The starting design is a 65-residue helical minibinder that lies against a SKP1-like protein from Oleaceae, the olive family. The target sequence shown may be just one domain of that protein. All structures here are computer models, so read every effect on binding as a prediction rather than a measurement.

Target: MVKLRSSDNEEFEIEDSRAEQCVTLKNIIEDDCASSVIPVQVESQILSKVITYLNIHGDSSLDEKDKNQFDEKFVDEDFPLLFEYMLAANYLDIKSLLDVCSTKVANKIENKSVEFTRRLFGIENDFTQEEEEKYRQKYAWAFEGIEED

Starting design: MRKKTVEELFEEAERKAKGISEELLKAVKRFKFIVEEYEEAGLKSEEALVLFASAVLEALFKKYQ

The binder uses its second and third helices and the loop between them. On helix 3, Leu49, Phe52 and Val56 cover a hydrophobic stretch of the target that includes Phe83, Met86, Val105 and Ala106. Polar contacts flank this stretch: Lys44 in the loop forms a salt bridge with target Glu84, while Lys63 and Tyr64 engage target Asn107 and Glu110. Helix 2 reaches target Phe79, Ile109, Phe116 and residues nearer the C-terminus.

Each step mutates the template, meaning the best design so far, and is compared with it. Residues numbered up to 65 belong to the binder, and all higher numbers to the target.

## Step 1: positions 27, 37 and 51

Mutating alanine 27 to valine, glutamate 37 to isoleucine and leucine 51 to alanine is predicted to be deleterious. On helix 2, Val27 loses alanine's faint contact with target Ile109, and Ile37 meets Ile123 where glutamate only grazed Tyr135. On helix 3, Ala51 hardly reaches Asn90, against which leucine rested.

The binder shifts, bringing Ile34 to target Thr117 and Phe121 and letting Tyr38 hydrogen-bond to the Phe121 backbone. These gains do not make up the difference, and the cost cannot be assigned to one mutation. The starting design remains the template.

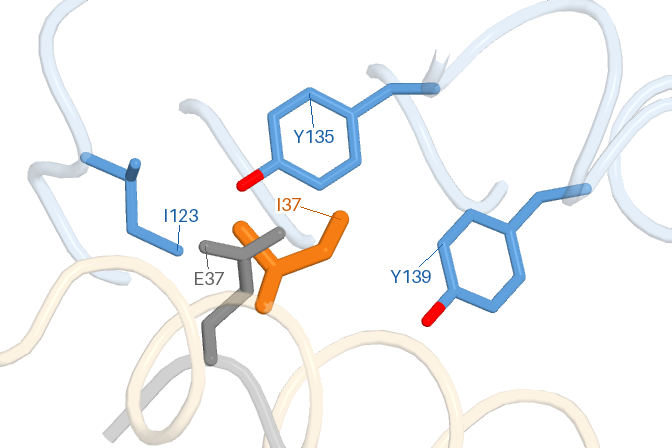
Glutamate 37 to isoleucine near target Ile123, Tyr135 and Tyr139, with the old side chain in gray, the new one in orange and target residues in blue. Each close-up shows one of several predicted models, with close polar atoms joined by dashes; a bond that most other predictions lack is treated as absent in the text.

## Step 2: position 33

Phenylalanine 33 to leucine, on helix 2, is predicted to be neutral. The ring lay against target Phe116 and Tyr139, and the smaller leucine keeps only Tyr139. This suggests that the contact with Phe116 from this position contributes little. The template keeps Phe33.

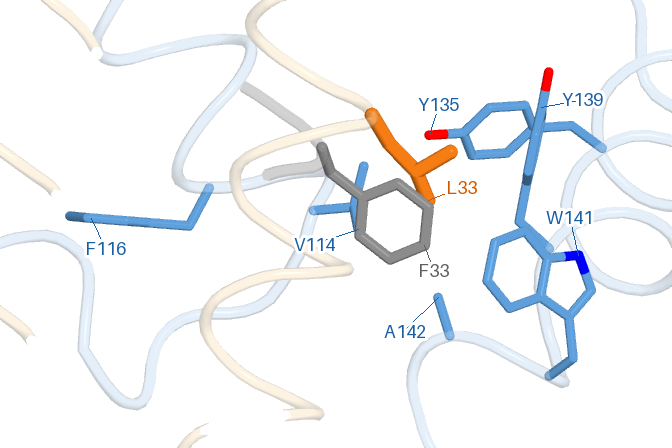
Phenylalanine 33 to leucine, with target Phe116, Tyr135, Tyr139 and Trp141.

## Step 3: position 37

With glutamate 37 to isoleucine alone, the design is predicted to bind worse. Glutamate skimmed target Tyr135, whereas isoleucine nestles among Phe127, Tyr135 and Tyr139, and binder Glu40 also reaches Tyr135. A hydrophobic side chain among aromatic rings looks reasonable, so the contacts do not explain the loss. Glu37 stays.

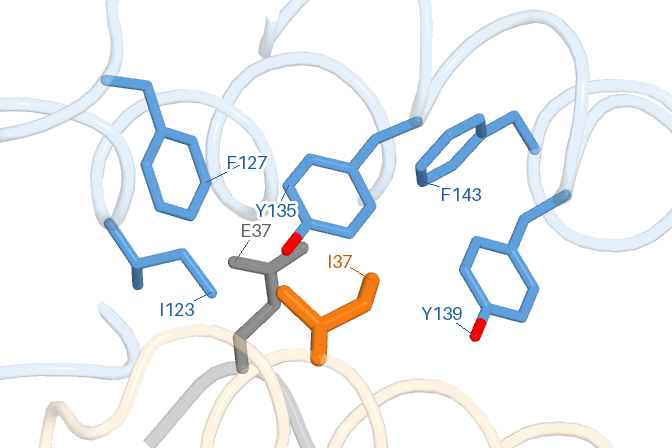
Glutamate 37 to isoleucine, with target Phe127, Tyr135 and Tyr139.

## Step 4: positions 34, 40 and 55

The combination of isoleucine 34 to leucine, glutamate 40 to aspartate and alanine 55 to leucine is predicted to be deleterious. On helix 2, Leu34 keeps target Phe79 but gives up Phe116, and position 40 has no lasting target contact with either acid. On helix 3, Leu55 meets Met86 instead of Leu98, and neighboring Val56 loses Ser102. Either leucine might disturb the fit. None of these mutations is kept.

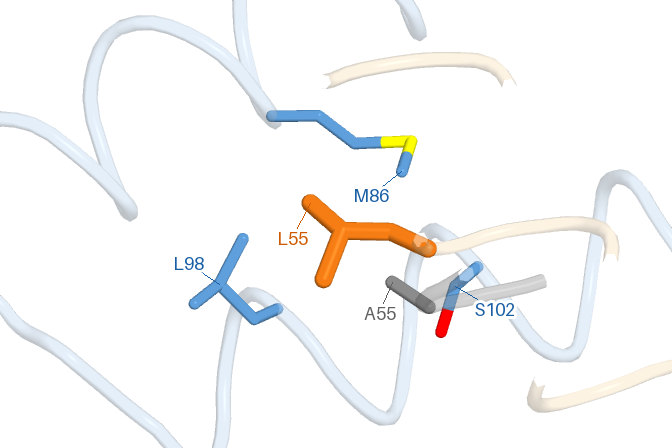
Alanine 55 to leucine, with target Met86, Leu98 and Ser102.

## Step 5: position 63

Lysine 63 to arginine, near the end of helix 3, is predicted to weaken binding, a deleterious result. Arginine preserves lysine's hydrogen bond to target Asn107 and salt bridge with Glu110, and lies more closely along Asn107. Binder Phe33 also gains Tyr135. No lost contact accounts for the outcome, which shows that conserving charge need not conserve predicted affinity. The template retains Lys63.

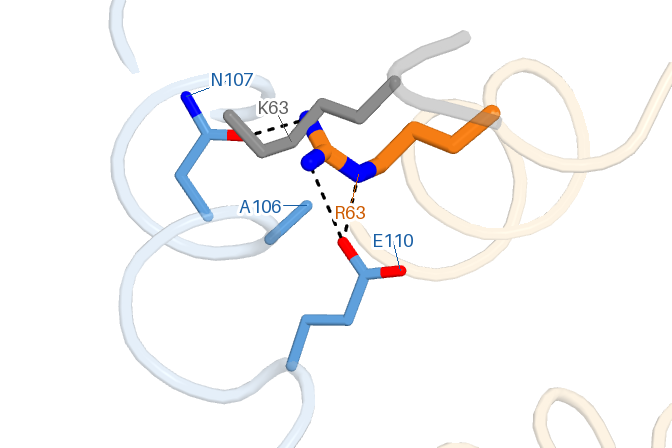
Lysine 63 to arginine, with target Ala106, Asn107 and Glu110.

## Step 6: positions 33, 38 and 44

A variant with phenylalanine 33 to asparagine, tyrosine 38 to leucine and lysine 44 to alanine is predicted to bind far worse. It has no reliable modeled placement, so only the old contacts can guide us. Phe33 touched target Phe116 and Tyr139, Tyr38 and Lys44 both leaned on Phe83, and Lys44 paired with Glu84. Shrinking the cover over Phe83 while removing a salt bridge is a plausible cause, though not an isolated one. The template is unchanged.

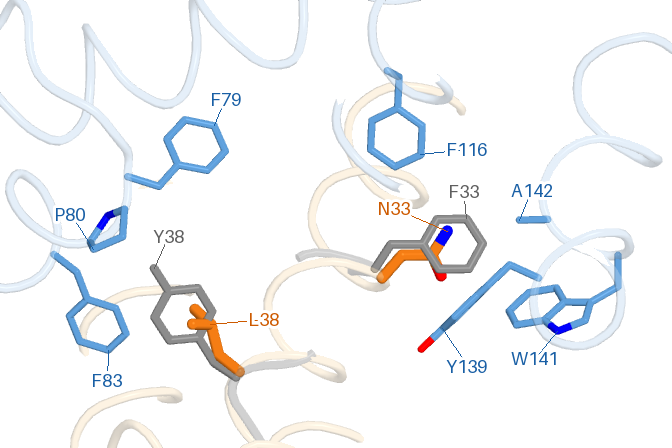
Tyrosine 38 to leucine and phenylalanine 33 to asparagine, with the variant overlaid on the earlier design's pose near target Phe79, Phe83, Phe116 and Tyr139.

## Step 7: position 59

On its own, alanine 59 to isoleucine is predicted to be strongly deleterious. Ala59, on helix 3, sits against target Ser102, and the mutant cannot be placed with confidence. Isoleucine branches right beside the backbone, so it may crowd this close, polar spot while offering no hydrogen bond in return. The mutation is dropped.

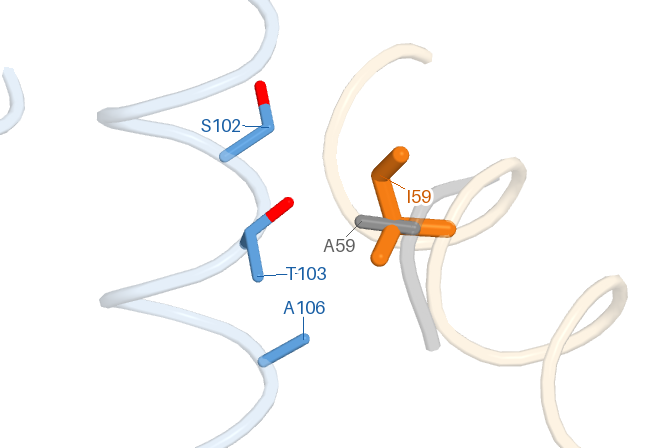
Alanine 59 to isoleucine, with target Ser102, Thr103 and Ala106.

## Step 8: positions 52 and 59

Pairing phenylalanine 52 to methionine with alanine 59 to leucine is also predicted to be strongly deleterious. Again the model settles on no trustworthy arrangement. Methionine replaces a rigid ring that covered target Phe83 and Met86, and leucine puts another branched hydrophobic group where alanine met Ser102. The second change echoes step 7, but either could contribute, and neither is kept.

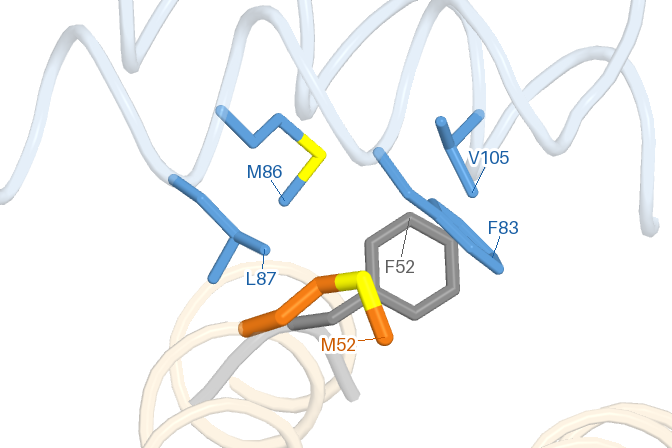
Phenylalanine 52 to methionine, with target Phe83, Met86, Leu87 and Val105.

## Step 9: position 55

Alanine 55 to leucine, now by itself, is predicted to bind worse than the template. As in step 4, the side chain trades target Leu98 for Met86, and this time binder Leu60 gains Glu110. Since Phe52 and Val56 already cover Met86, the extra bulk may add more crowding than useful burial. Ala55 remains.

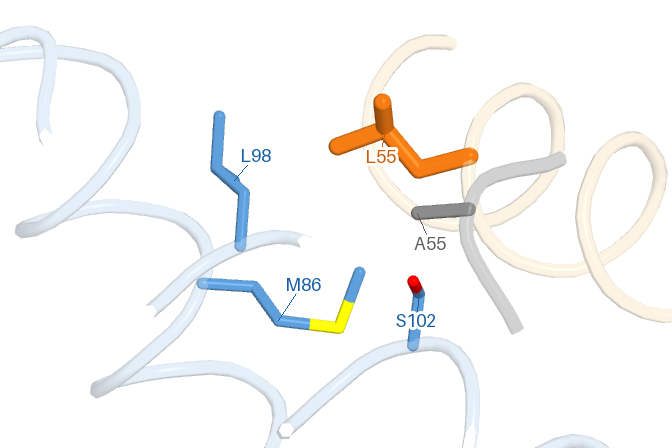
Alanine 55 to leucine, shown beside target Met86, Leu98 and Ser102.

## Step 10: position 51

Leucine 51 to phenylalanine is predicted to be beneficial. Leucine reached only target Asn90, while the ring spreads across Met86, Leu87, Asn90 and Leu98. Elsewhere, Ala55 loses Leu98, Val56 loses Ser102 and Leu60 gains Glu110. The likely reason for the improvement is that a broad, flat side chain covers hydrophobic surface that leucine left open. The Phe51 design becomes the template.

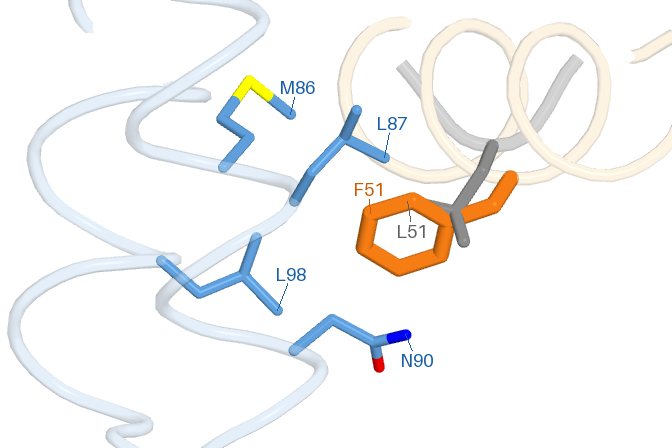
Leucine 51 to phenylalanine, with target Met86, Leu87, Asn90 and Leu98.

## Step 11: positions 26 and 56

Together, lysine 26 to leucine and valine 56 to leucine are predicted to be strongly deleterious. No dependable model of the complex emerges. In the template, Lys26 on helix 2 touches target Glu144, and Val56 fits against Met86, Val105 and Ala106. The longer leucine may overfill that central space, although the change at 26 could also matter. Both mutations are discarded.

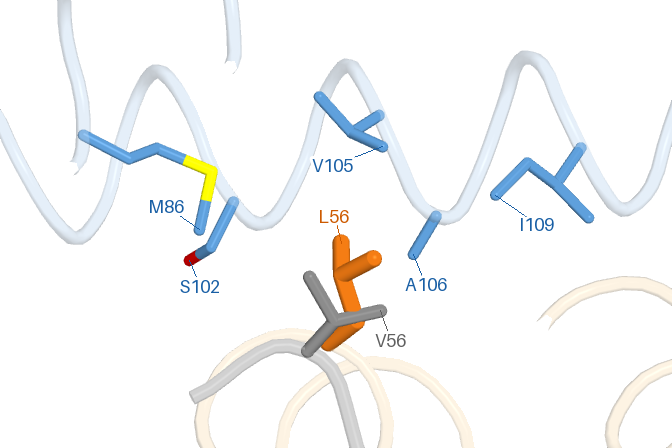
Valine 56 to leucine, with target Met86, Val105 and Ala106.

## Step 12: positions 33 and 48

With phenylalanine 33 to asparagine and alanine 48 to glutamate, the design is predicted to bind better. Phe33 lay against target Phe116 and Trp141 in the template, whereas Asn33 makes no persistent contact. Early in helix 3, Ala48 only brushed Phe83 and Leu87, and Glu48 now rests on Leu87, presumably through the nonpolar part of its side chain.

The credit cannot be divided, but the ring at 33 appears dispensable, which points toward positions 38 and 44 as the trouble in step 6. Both mutations join the template.

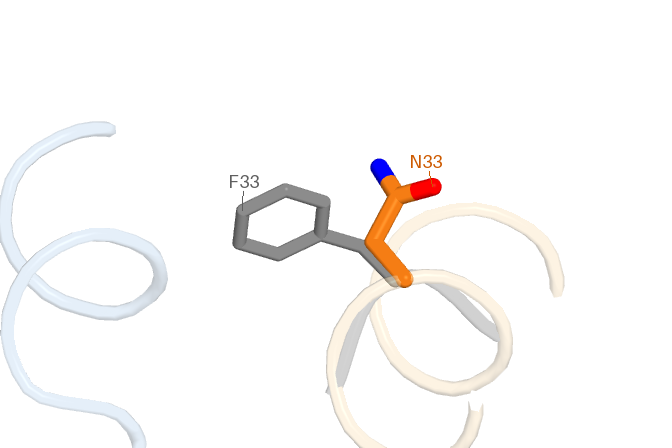
Phenylalanine 33 to asparagine, with the old binder overlaid on the new pose and no target residue near enough to be drawn.

## Step 13: positions 33 and 59

The predicted effect of asparagine 33 to phenylalanine plus alanine 59 to lysine is neutral. The restored ring finds no regular partner on the target. Lys59 keeps alanine's contact with target Ser102, extends to Thr103 and forms a salt bridge with Asp99, while Val56 gains Ala106.

Unlike isoleucine, lysine is unbranched and ends in a charge, which may be why it is accommodated. The new contacts bring no net gain in this pairing, and the template stays as it is.

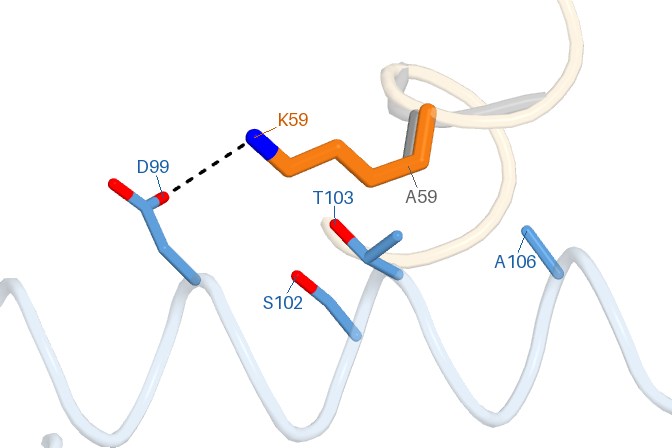
Alanine 59 to lysine, with the old binder overlaid on the new pose beside target Asp99, Ser102 and Thr103.

## Step 14: positions 23, 31 and 51

Changing glutamate 23 to asparagine, phenylalanine 31 to leucine and phenylalanine 51 to threonine is predicted to be neutral. On helix 2, position 23 has no sustained target contact either way, and Leu31 touches Ile109 as the ring did. Thr51 keeps Leu87 and Asn90 but loses Met86 and Leu98.

The binder repositions, with Arg30 and Ile34 settling against Ile109, Ala55 regaining Leu98 and Leu60 leaving Glu110. These adjustments may offset the smaller side chain, so the ring at 51 is not essential in every setting. The mutations are not carried forward.

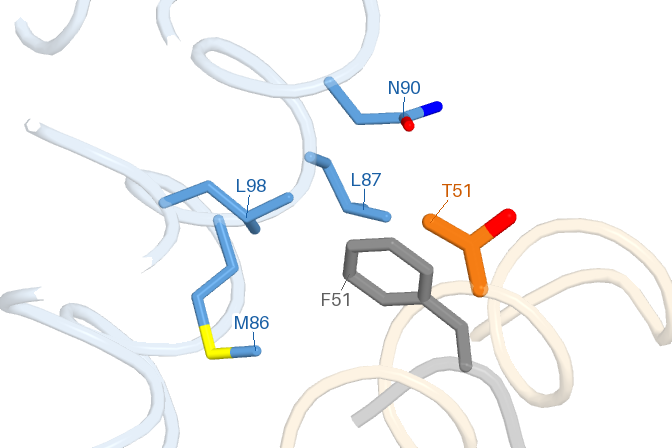
Phenylalanine 51 to threonine, with target Met86, Leu87, Asn90 and Leu98.

## Step 15: positions 31, 43 and 59

Phenylalanine 31 to leucine, leucine 43 to lysine and alanine 59 to lysine are jointly predicted to be beneficial. Leu31 maintains the contact with target Ile109, and loop position 43 stays clear of the target before and after. Lys59 again adds Thr103 and the Asp99 salt bridge to alanine's contact with Ser102. The binder moves, bringing Arg30 against Ile109 and Val56 against Ala106.

The salt bridge is a tempting explanation, but it also formed in the neutral step 13, so the gain belongs to the combination. All three mutations enter the template.

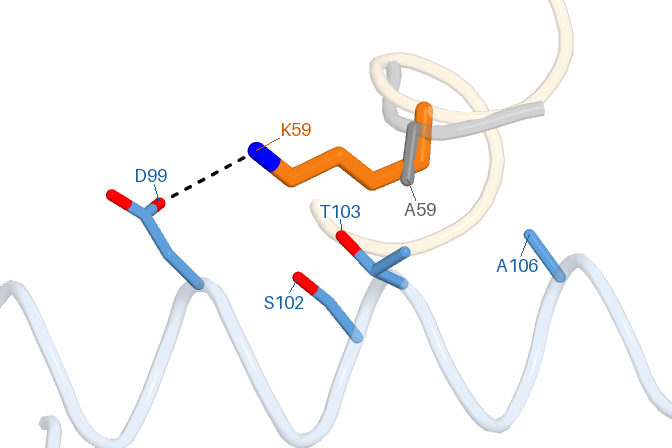
Alanine 59 to lysine, with target Asp99, Ser102, Thr103 and Ala106.

## Step 16: positions 49 and 56

A design carrying leucine 49 to valine and valine 56 to leucine is predicted to bind far worse. Its position on the target is too uncertain to read contacts from. Valine shortens a helix 3 side chain that reached target Phe83, and leucine lengthens the one facing Met86, Val105 and Ala106. Leu56 is shared with step 11, strengthening the suspicion of crowding, though neither step tests it alone. The template stands.

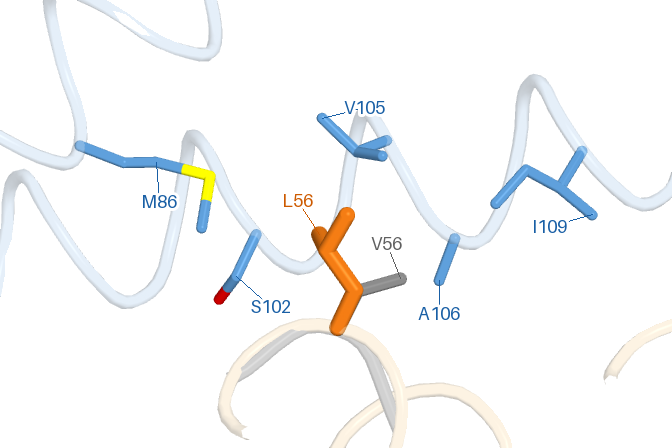
Valine 56 to leucine, with the variant overlaid on the earlier design's pose near target Met86, Val105 and Ala106.

## Step 17: position 56

Valine 56 to threonine is predicted to be neutral. Threonine retains target Val105 and Ala106 and lets go of Met86. It has nearly valine's shape, with a hydroxyl in place of one methyl group. Taken with the leucine variants, this suggests that size matters more here than strict hydrophobicity. Val56 is retained.

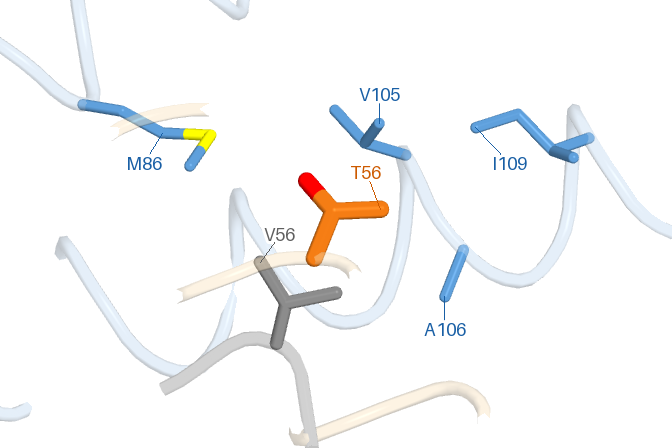
Valine 56 to threonine, with target Met86, Val105 and Ala106.

## Step 18: position 59

For lysine 59 to tyrosine, the prediction is much worse binding. Tyrosine lies against target Thr103 and Ala106, abandoning Ser102 and the Asp99 salt bridge, and Val56 loses Met86. Lost charge is probably not the whole story, since alanine was tolerated here. As with isoleucine and leucine, a wide side chain seems to fit poorly. The template keeps Lys59.

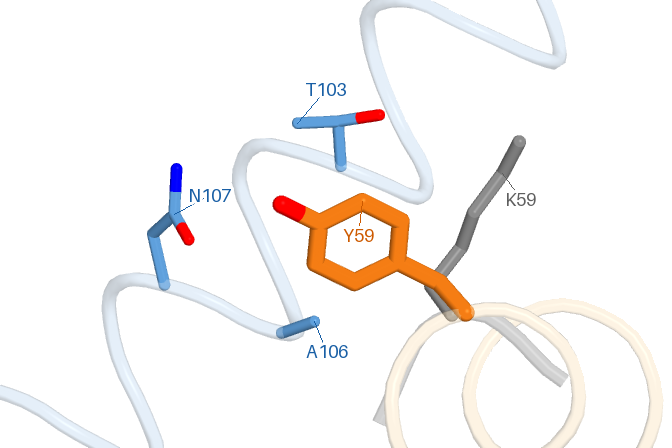
Lysine 59 to tyrosine, with the old binder overlaid on the new pose beside target Thr103, Ala106 and Asn107.

## Step 19: positions 27, 60 and 63

The set of alanine 27 to phenylalanine, leucine 60 to aspartate and lysine 63 to tyrosine is predicted to be strongly deleterious. Phe27 presses against target Ala106, Ile109 and Glu110, where alanine made only glancing contact with the latter two. Asp60 loses leucine's contact with Ala106 and puts a negative charge beside Glu110. Tyr63 gives up both the Asn107 hydrogen bond and the Glu110 salt bridge, and Tyr64 loses its hydrogen bond to Glu110.

Replacing Glu110's favorable partners with a like charge probably hurts, although the individual effects are not separated. These mutations are rejected.

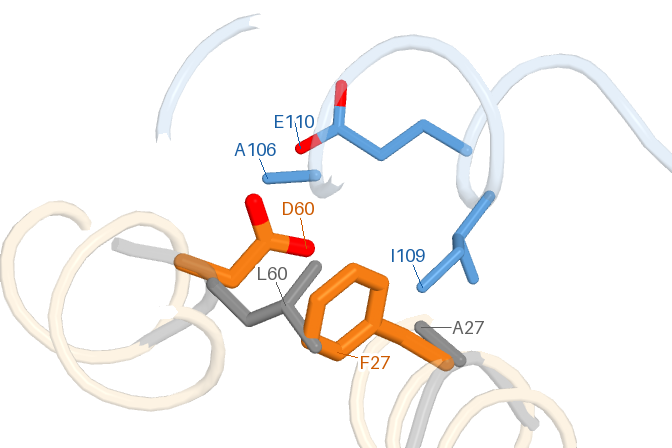
Alanine 27 to phenylalanine and leucine 60 to aspartate, with the old binder overlaid on the new pose near target Ala106, Ile109 and Glu110.

## The resulting design and what the target wants

The best design is the template from step 15, which carries Leu31, Asn33, Lys43, Glu48, Phe51 and Lys59. It is predicted to bind far better than the starting design, and its interface is modeled with confidence.

Final design: MRKKTVEELFEEAERKAKGISEELLKAVKRLKNIVEEYEEAGKKSEEELVFFASAVLEKLFKKYQ

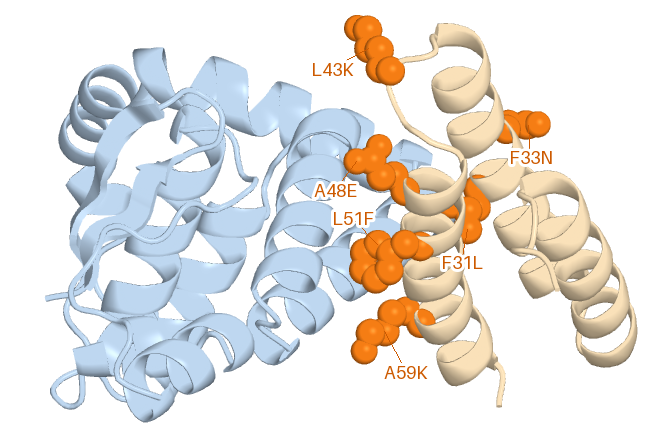
The whole final complex, with the target in pale blue, the binder in pale orange and side chains that differ from the start as orange spheres.

The predictions favor a closely fitted hydrophobic center built on helix 3. Leu49 and Phe52, helped by Tyr38, cover target Phe83, and Glu48 lies on Leu87. An aromatic ring at 51, spanning Met86, Leu87, Asn90 and Leu98, is the one improvement traced to a single mutation. Beside it, the models prefer small residues: alanine at 55, and valine or threonine at 56.

On helix 2, Arg30, Leu31 and Ile34 gather around target Ile109, with Arg30 hydrogen-bonding to its backbone and Ile34 also reaching Phe79. Position 33 needs no ring, and making position 37 hydrophobic with isoleucine is disfavored.

Around the center, the favored design matches target acids with lysines: Lys44 with Glu84, Lys59 with Asp99 and Lys63 with Glu110. Leu60 and Tyr64 complete the setting of Glu110. The predictions argue against branched or aromatic bulk at 59, leucine at 55 and arginine at 63. On the less direct evidence of combined mutations, they also warn against leucine at 56, thinning the cover over Phe83 and placing a negative charge next to Glu110.